The target was a DUF6973 domain-containing protein from Tenacibaculum.

Target sequence: MLISEKAYQIADSIKKTPLLDGDASGGQVDAFRHAFWMAILRQEIGKTAARSLGKSHEKENYRTYKKSKLEDGVVPDKIATTMDLFNNEVGLSLTRKGGEIPEKSLIYRVINEIYFGRLKVIKKDSVGNFLTCNNKPISLKSLKGKWENNKCLVNSNYKK

Starting minibinder sequence: LLETLKALMEKAKASGNPEKRELYEFFSPMVENLEARGDLTDEILKAMIKLFKERMEEIEKAQ

Structure prediction before any mutation:
């Protein structure tokens, strides 16, 4: 099984629990998936190779944006890419090449990193509308066709 | 619910089993942080109790 496929399956399982916010597109579940993926990859192939695969995965976001295609139900943008690269680096810090941290221990470790606010998520209100850093709602219409926008990255334990 | 989770955690800590102690060490900082922030909901507590019990059972079956 590909490590990226395992990370997606585990993140989907976590999405169904109340442990995280249930948000796989810019939320805590999304942050979990990226950090967990990188942490496992580093154990298998080392930091440099894992980082390179993470960057390659994120470069596809710009191509997807150009095609106006959805990724996990959302058109990708620069903020999402920035968040993902940040969370990738956190994940890379959690393990060492050739490490033998059990998968369940690593799951708990990444969740704890989220609870301590060490990852990033995209700021949203309680009903899922994107917010600026000044708490102004951003309409989905105003985001159409824009790679750069006024969304806000916040710590993974942000409370409204 | 928090009483239940803390009792499970103390049992794991006191057991003398290295794997159960490790489980305690993973959960203790999570619970402490969430408690201090006021973020321990009943839903999170139920999920944590379930996960803790499942892991305890796995450790016991491997013995």
């Amino acid at each position: 099984m590909l490590i990226s496929e395992k990370a997606y399956q585990i993140a989907d399982s976590i999405k169904k629990t109340p442990l995280l916010d249930g948000d796989a597109s810019g939320g805590q579940v999304d942050a979990f998936r990226h950090a967990f993926w990188m942490a496992i990859l580093r154990q298998e192939i080392g930091k440099t190779a894992a980082r390179s695969l993470g960057k390659s995965h994120e470069k596809e976001n710009y191509r997807t944006y150009k095609k106006s295609k959805l990724e996990d139900g959302v058109v990708p943008d620069k903020i999402a890419t920035t968040m993902d690269l940040f969370n990738n680096e956190v994940g890379l810090s959690l393990t060492r090449k050739g490490g033998e941290i059990p998968e369940k221990s690593l799951i708990y470790r990444v969740i704890n990193e989220i609870y301590f606010g060490r990852l990033k998520v995209i700021k949203k209100d309680s009903v899922g509308n994107f917010l600026t850093c000044n708490n102004k709602p951003i309409s989905l219409k105003s985001l159409k066709g824009k790679w750069e926008n006024n969304k806000c990255l916040v710590n993974s334990n942000y409370k409204k | 619910l928090l009483e239940t989770l803390k009792a499970l955690m103390e049992k794991a800590k006191a057991s003398g089993n290295p794997e159960k102690r490790e489980l305690y060490e993973f959960f203790s900082p999570m619970v402490e942080n969430l408690e201090a922030r006021g973020d321990l909901t009943d839903e999170i507590l139920k999920a944590m109790i379930k996960l803790f019990k499942e892991r305890m059972e796995e450790i016991e079956k491997a013995q």

All structures and effects on binding described here were computed, and none has been tested experimentally.

## Mutant 1: K11E

With K11E introduced, the binder's predicted affinity held steady. Position 11, in helix 1, made no lasting target contact as either lysine or glutamate, which probably explains why reversing its charge mattered so little. The starting design remained the incumbent, the best design so far.

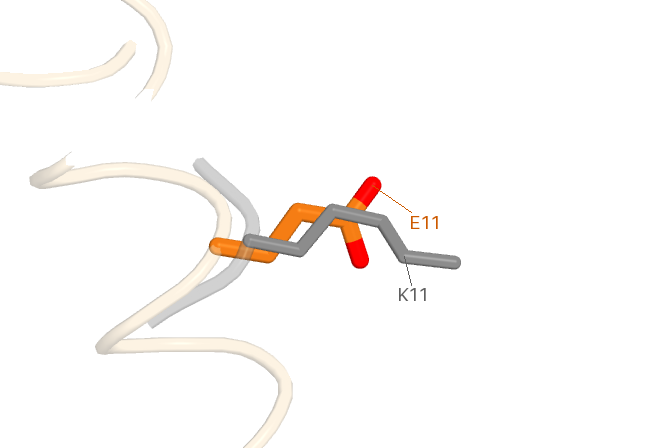
K11E is shown with the old side chain gray and the new one orange; target residues, blue in close-ups, are too distant to appear. Dashes in these pictures mark polar contacts in a single prediction; the description keeps to bonds found in a majority of the models.

## Mutant 2: I44M

Against the incumbent, the I44M mutant tied on predicted affinity. In helix 3, isoleucine had only grazed the target's P18 and L19, whereas the longer methionine reached its Y115. One hydrophobic contact seemed about as useful as the other, and I44 was retained.

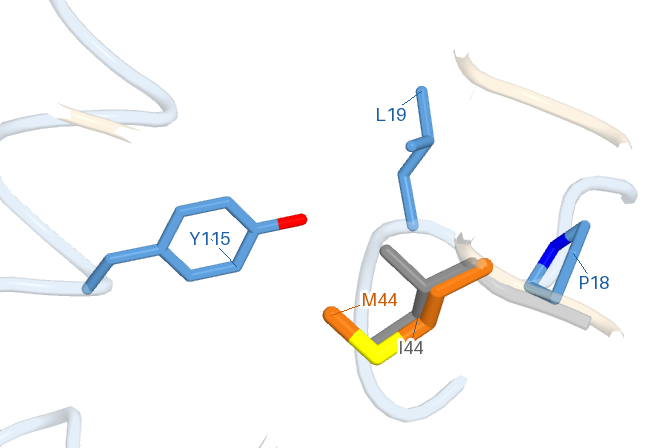
I44M with target residues P18, L19 and Y115.

## Mutant 3: E43Y

The computed effect of E43Y on binding was strongly detrimental. The glutamate in helix 3 had rested against the target's P18. Aromatic rings often stack well on proline, yet this mutant could not be placed reliably on the target, so the cause was unclear. E43 stayed.

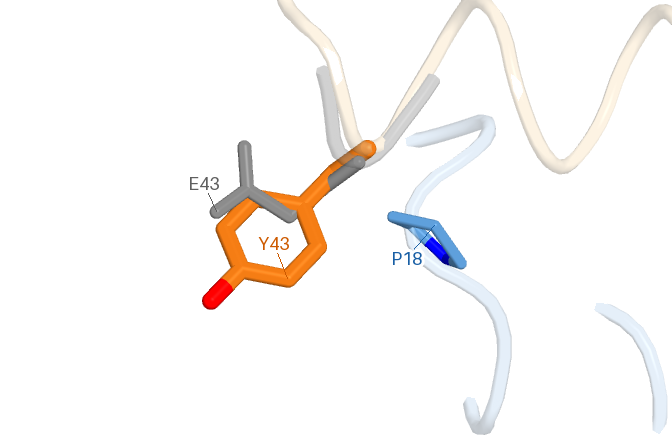
E43Y with target residue P18.

## Mutant 4: M30Q

With M30Q, binding was predicted to be much poorer. The methionine in helix 2 had lain against the target's N112 and Y115, and without it no dependable binding mode emerged. Glutamine is similar in length but polar, suggesting that this site needed a greasy side chain. M30 was kept.

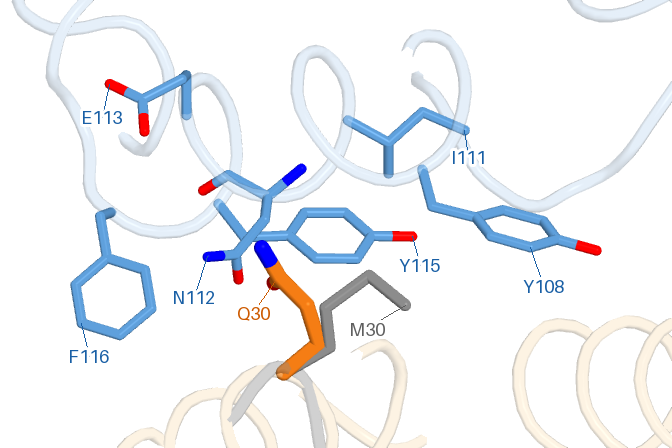
M30Q, overlaid on the earlier design's pose, with target residues including N112 and Y115.

## Mutant 5: L34V

With L34V in place, the modeled binder underperformed the incumbent. Valine, in helix 2, still met the target's Y115, but binder residues N33 and R37 lost their hydrogen bonds to the backbone of target Y115 and N157, respectively. The shorter side chain may have let the helix settle differently. A few new packing contacts did not compensate, and leucine remained.

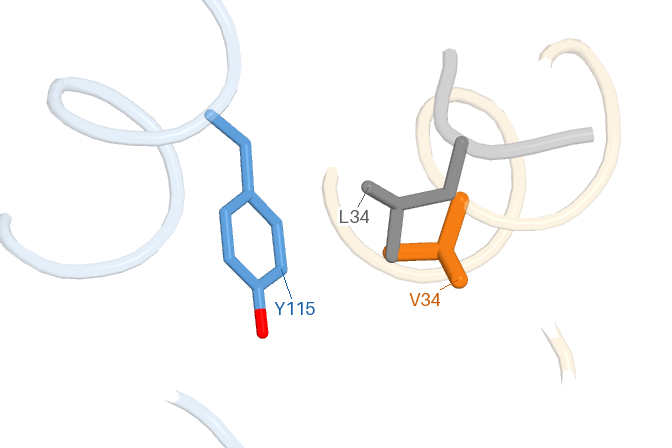
L34V with target residue Y115.

## Mutant 6: E22A

E22A left the design a weaker binder by prediction. The glutamate in helix 2 had merely brushed the target's S105, and alanine held no contact. So small a change explained little, although the lost charge may have mattered with the target's R109 one helical turn from S105. E22 was retained.

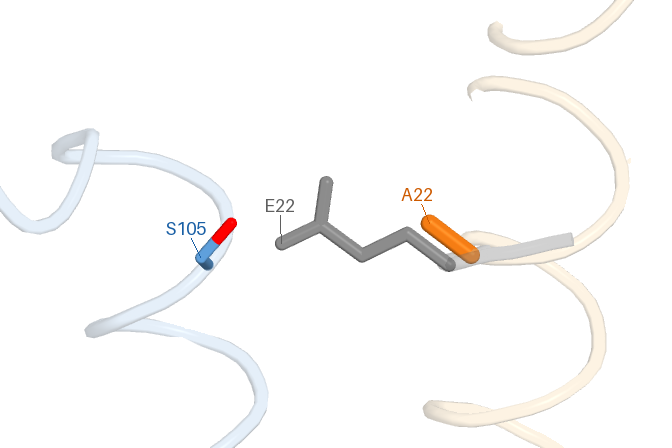
E22A with target residue S105.

## Mutant 7: G38V

With G38V introduced, predicted affinity fell sharply. G38, in the loop between helices 2 and 3, had no stable target contact, yet the mutant's placement became uncertain. Glycine allows backbone angles that valine resists, so the substitution may have distorted the turn holding binder residues R37 and D39 against the target. It was discarded.

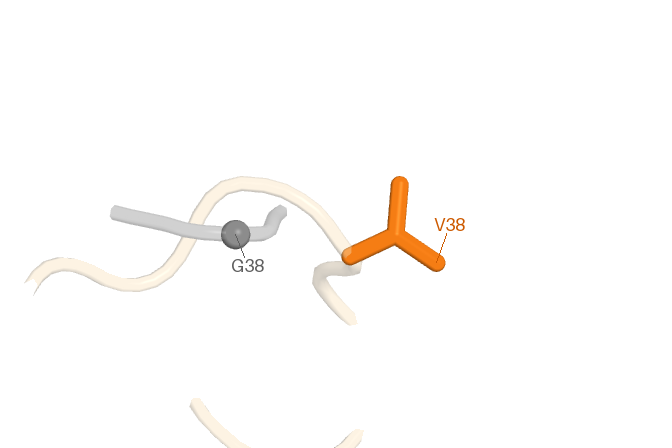
G38V, with no target residue near enough to be drawn.

## Mutant 8: R37T

Against the incumbent, the R37T mutant lost heavily on predicted affinity. From the end of helix 2, arginine had lain along the target's N157 and hydrogen-bonded to its backbone, while its own backbone bonded to target K159. Threonine gave no trustworthy complex, perhaps because it lacks that reach and suits helices poorly. R37 stayed.

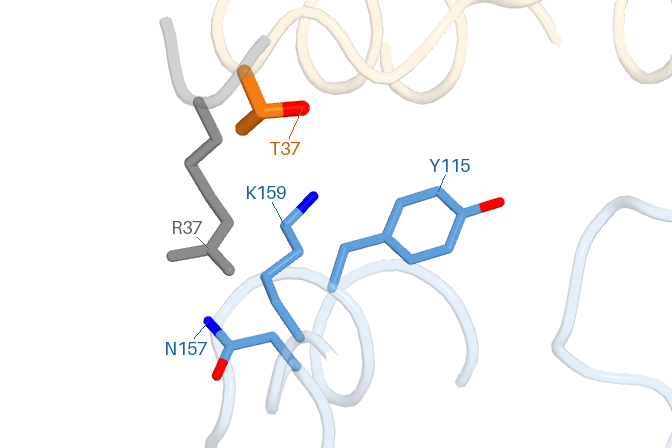
R37T with target residues Y115, N157 and K159.

## Mutant 9: L34F

The modeled effect of L34F on binding was severely detrimental. Leucine had fitted against the target's Y115, whereas phenylalanine yielded no convincing docked arrangement. Since the smaller valine had also fared worse, the site seemed to select for size and shape as well as hydrophobicity. L34 was again kept.

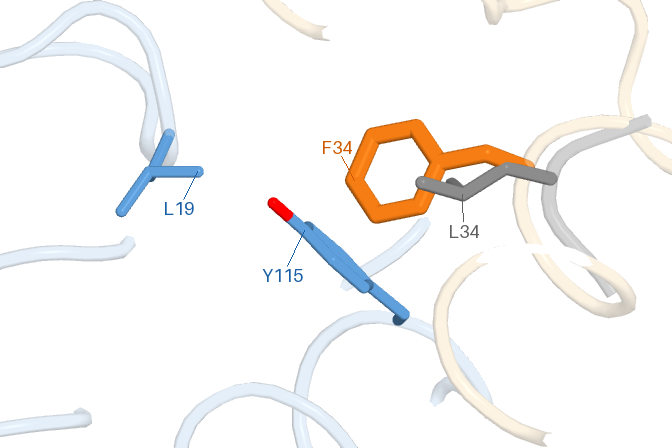
L34F, overlaid on the earlier design's pose, with target residues L19 and Y115.

## Mutant 10: M48L

With M48L, binding was expected to be much better. Methionine in helix 3 had scarcely reached the target's L19 and Y115, but leucine nestled against L19, plausibly a snugger fit from a less flexible side chain.

Elsewhere, binder E22 formed a salt bridge with target R109, and binder F26 moved from target S105 onto R109 and N112. The salt bridge from binder E58 to target K104 was lost. The gain may therefore have reflected a wider resettling of the interface. This mutant became the incumbent.

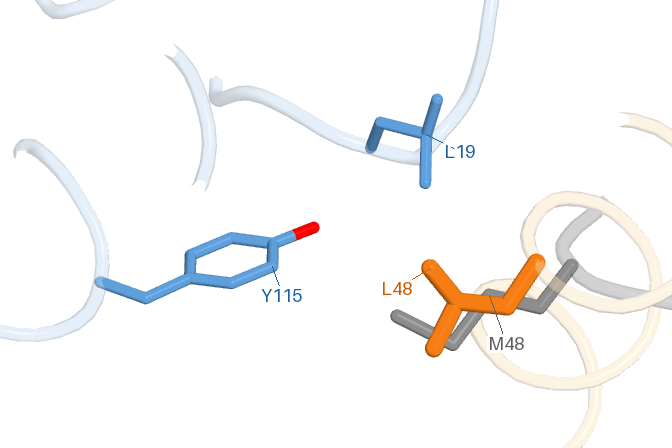
M48L with target residues L19 and Y115.

## Mutant 11: F26Q

With F26Q in place, the binder was predicted to underperform the new incumbent. The ring in helix 2 had covered the target's Y108, R109 and N112. Glutamine touched Y108 and S105 and hydrogen-bonded to the S105 backbone, but gave up the other two residues, and binder E22 lost its salt bridge. Broad aromatic packing appeared to be worth more than the new polar bond, and F26 remained.

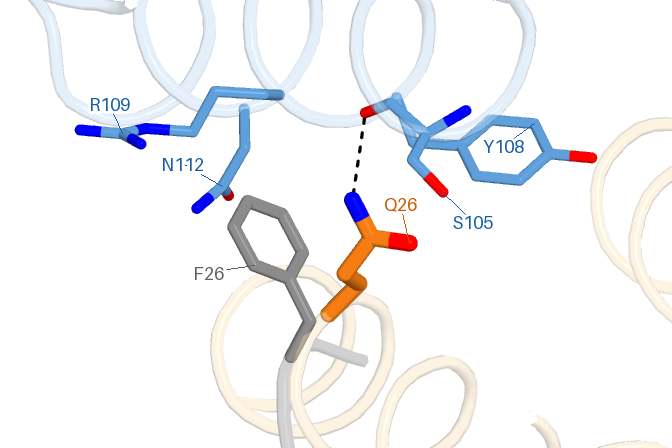
F26Q with target residues S105, Y108, R109 and N112.

## Mutant 12: A47T

A47T left the design a far weaker binder in the model. Like alanine, threonine in helix 3 sat against the target's P18 and L19. However, binder L23 and F27 came away from target Y108, and the salt bridge from binder E22 broke, although that from E58 returned. A branched, polar side chain on this close nonpolar patch may have shifted the binder. Alanine was kept.

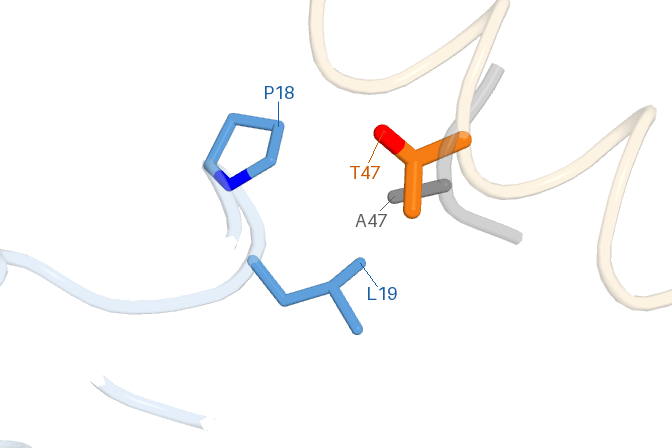
A47T with target residues P18 and L19.

## Mutant 13: P29D

With P29D introduced, predicted affinity rose greatly. Proline had only skimmed the target's F116, while aspartate lay against it. Binder E22 gained hydrogen bonds to target S105 and Y108, though binder N33 and R55 each lost one. Aspartate is no natural partner for a phenyl ring, so the benefit may have come from removing a proline that strained helix 2. The incumbent now carried P29D/M48L.

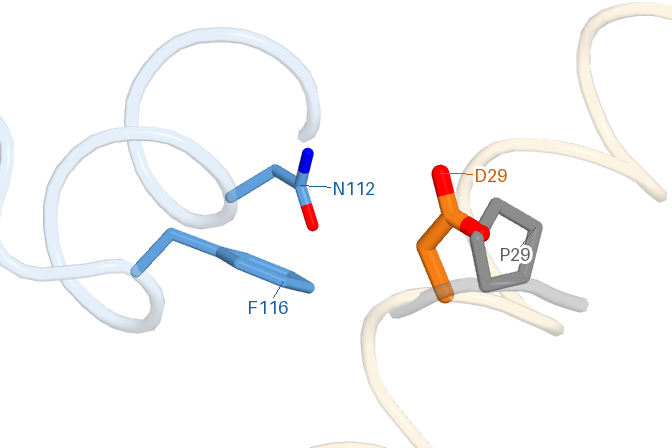
P29D with target residues N112 and F116.

## Mutant 14: L48M

Against the incumbent, the L48M revertant lost by a wide margin on predicted affinity. The restored methionine again made only glancing contact with the target's L19, and a new contact from binder N33 to target Y115 did not make up for it. Leucine was thus favored with either residue at position 29, and it stayed.

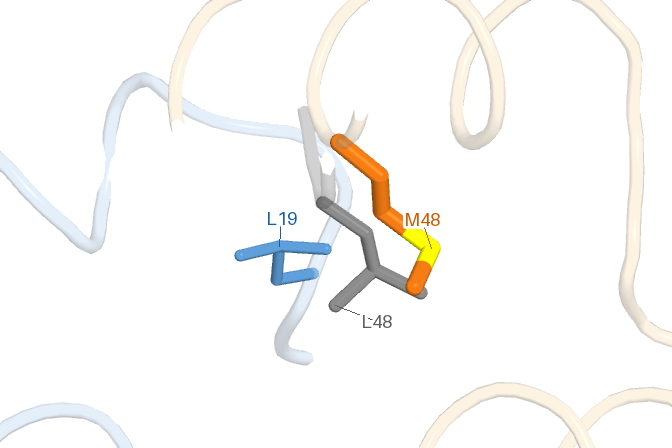
L48M with target residue L19.

## Mutant 15: E43K

The predicted effect of E43K on binding was highly detrimental. Lysine still touched the target's P18, but binder E22 lost its hold on target Y108 and part of its contact with R109, while binder F26 and M30 gained contacts. The local packing did not explain the loss. As tyrosine had also fared badly, the negative charge may have mattered against this lysine-rich target. E43 was retained.

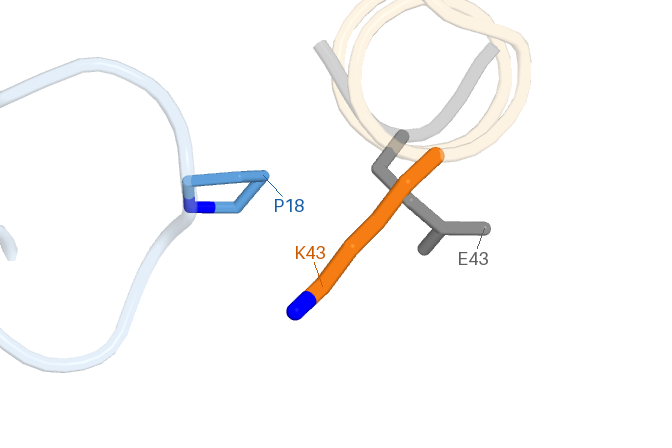
E43K with target residue P18.

## Mutant 16: A47F

With A47F, binding was expected to be poorer. Phenylalanine kept the target's P18 and L19 and added T17, but binder E22 again slipped from target Y108. Both replacements for alanine had disturbed distant contacts, suggesting that a small residue here let the binder seat properly, though size alone did not explain why threonine cost more. A47 stayed.

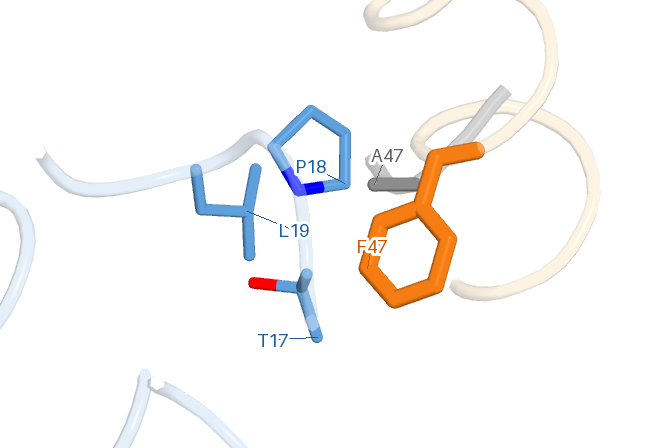
A47F with target residues T17, P18 and L19.

## Mutant 17: E58Y

With E58Y in place, the modeled binder fell far short of the incumbent. Glutamate in helix 3 had lain against the target's K104, whereas tyrosine found no lasting partner, and binder E22 lost its hydrogen bond to target S105. Even without a salt bridge, an acid beside that lysine was probably useful. The substitution was dropped.

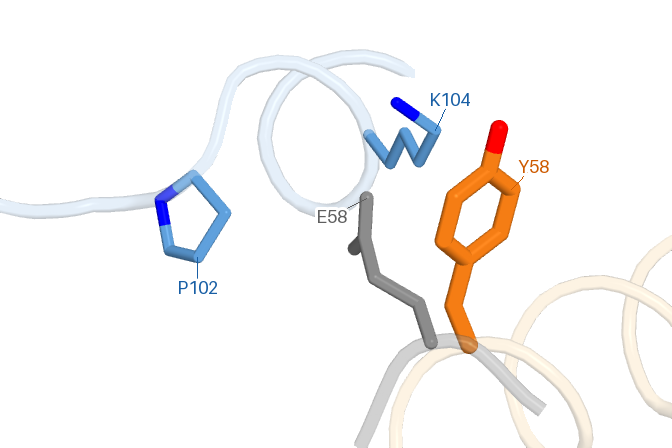
E58Y with target residues P102 and K104.

## What the predictions favored

The best design was P29D/M48L, with a confidently modeled interface and much stronger predicted binding than the start.

Final sequence: LLETLKALMEKAKASGNPEKRELYEFFSDMVENLEARGDLTDEILKALIKLFKERMEEIEKAQ

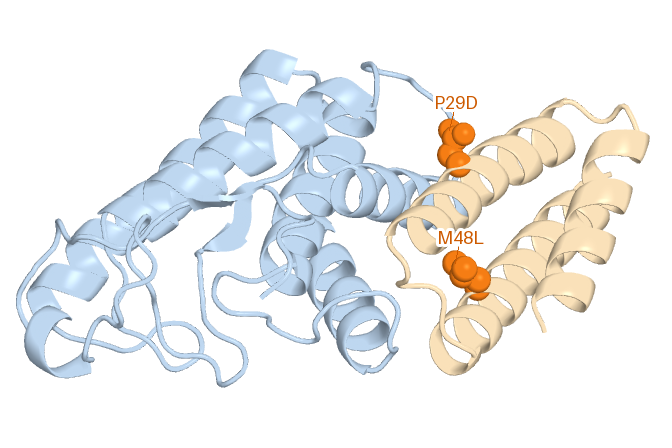
The final complex, with the target pale blue, the binder pale orange and the substituted side chains as orange spheres.

Binder helix 2 carried much of the interface, along the target helix running from K104 to F116. The predictions favored an aromatic F26 over target Y108, R109 and N112, supported by binder L23 and F27 on Y108. They also favored nonpolar M30 and precisely sized L34 against target Y115. Aspartate was preferred to proline at binder position 29, beside target F116.

On helix 3, the target's P18 and L19 were best met by a small A47 and a leucine at 48, while position 44 accepted isoleucine or methionine.

Charged residues lined the edges. Binder E22 paired with target R109, E58 lay by target K104, and E43 rested on target P18. The binder's long R37 reached target N157, and its D39, never varied, paired with target K159.

The predictions argued against replacing the glutamates at 22, 43 and 58, putting glutamine at 26 or 30, resizing 34, enlarging 47, shortening 37, or putting valine in place of the loop glycine at 38. An added local contact was no guarantee of better predicted binding, especially when contacts elsewhere gave way.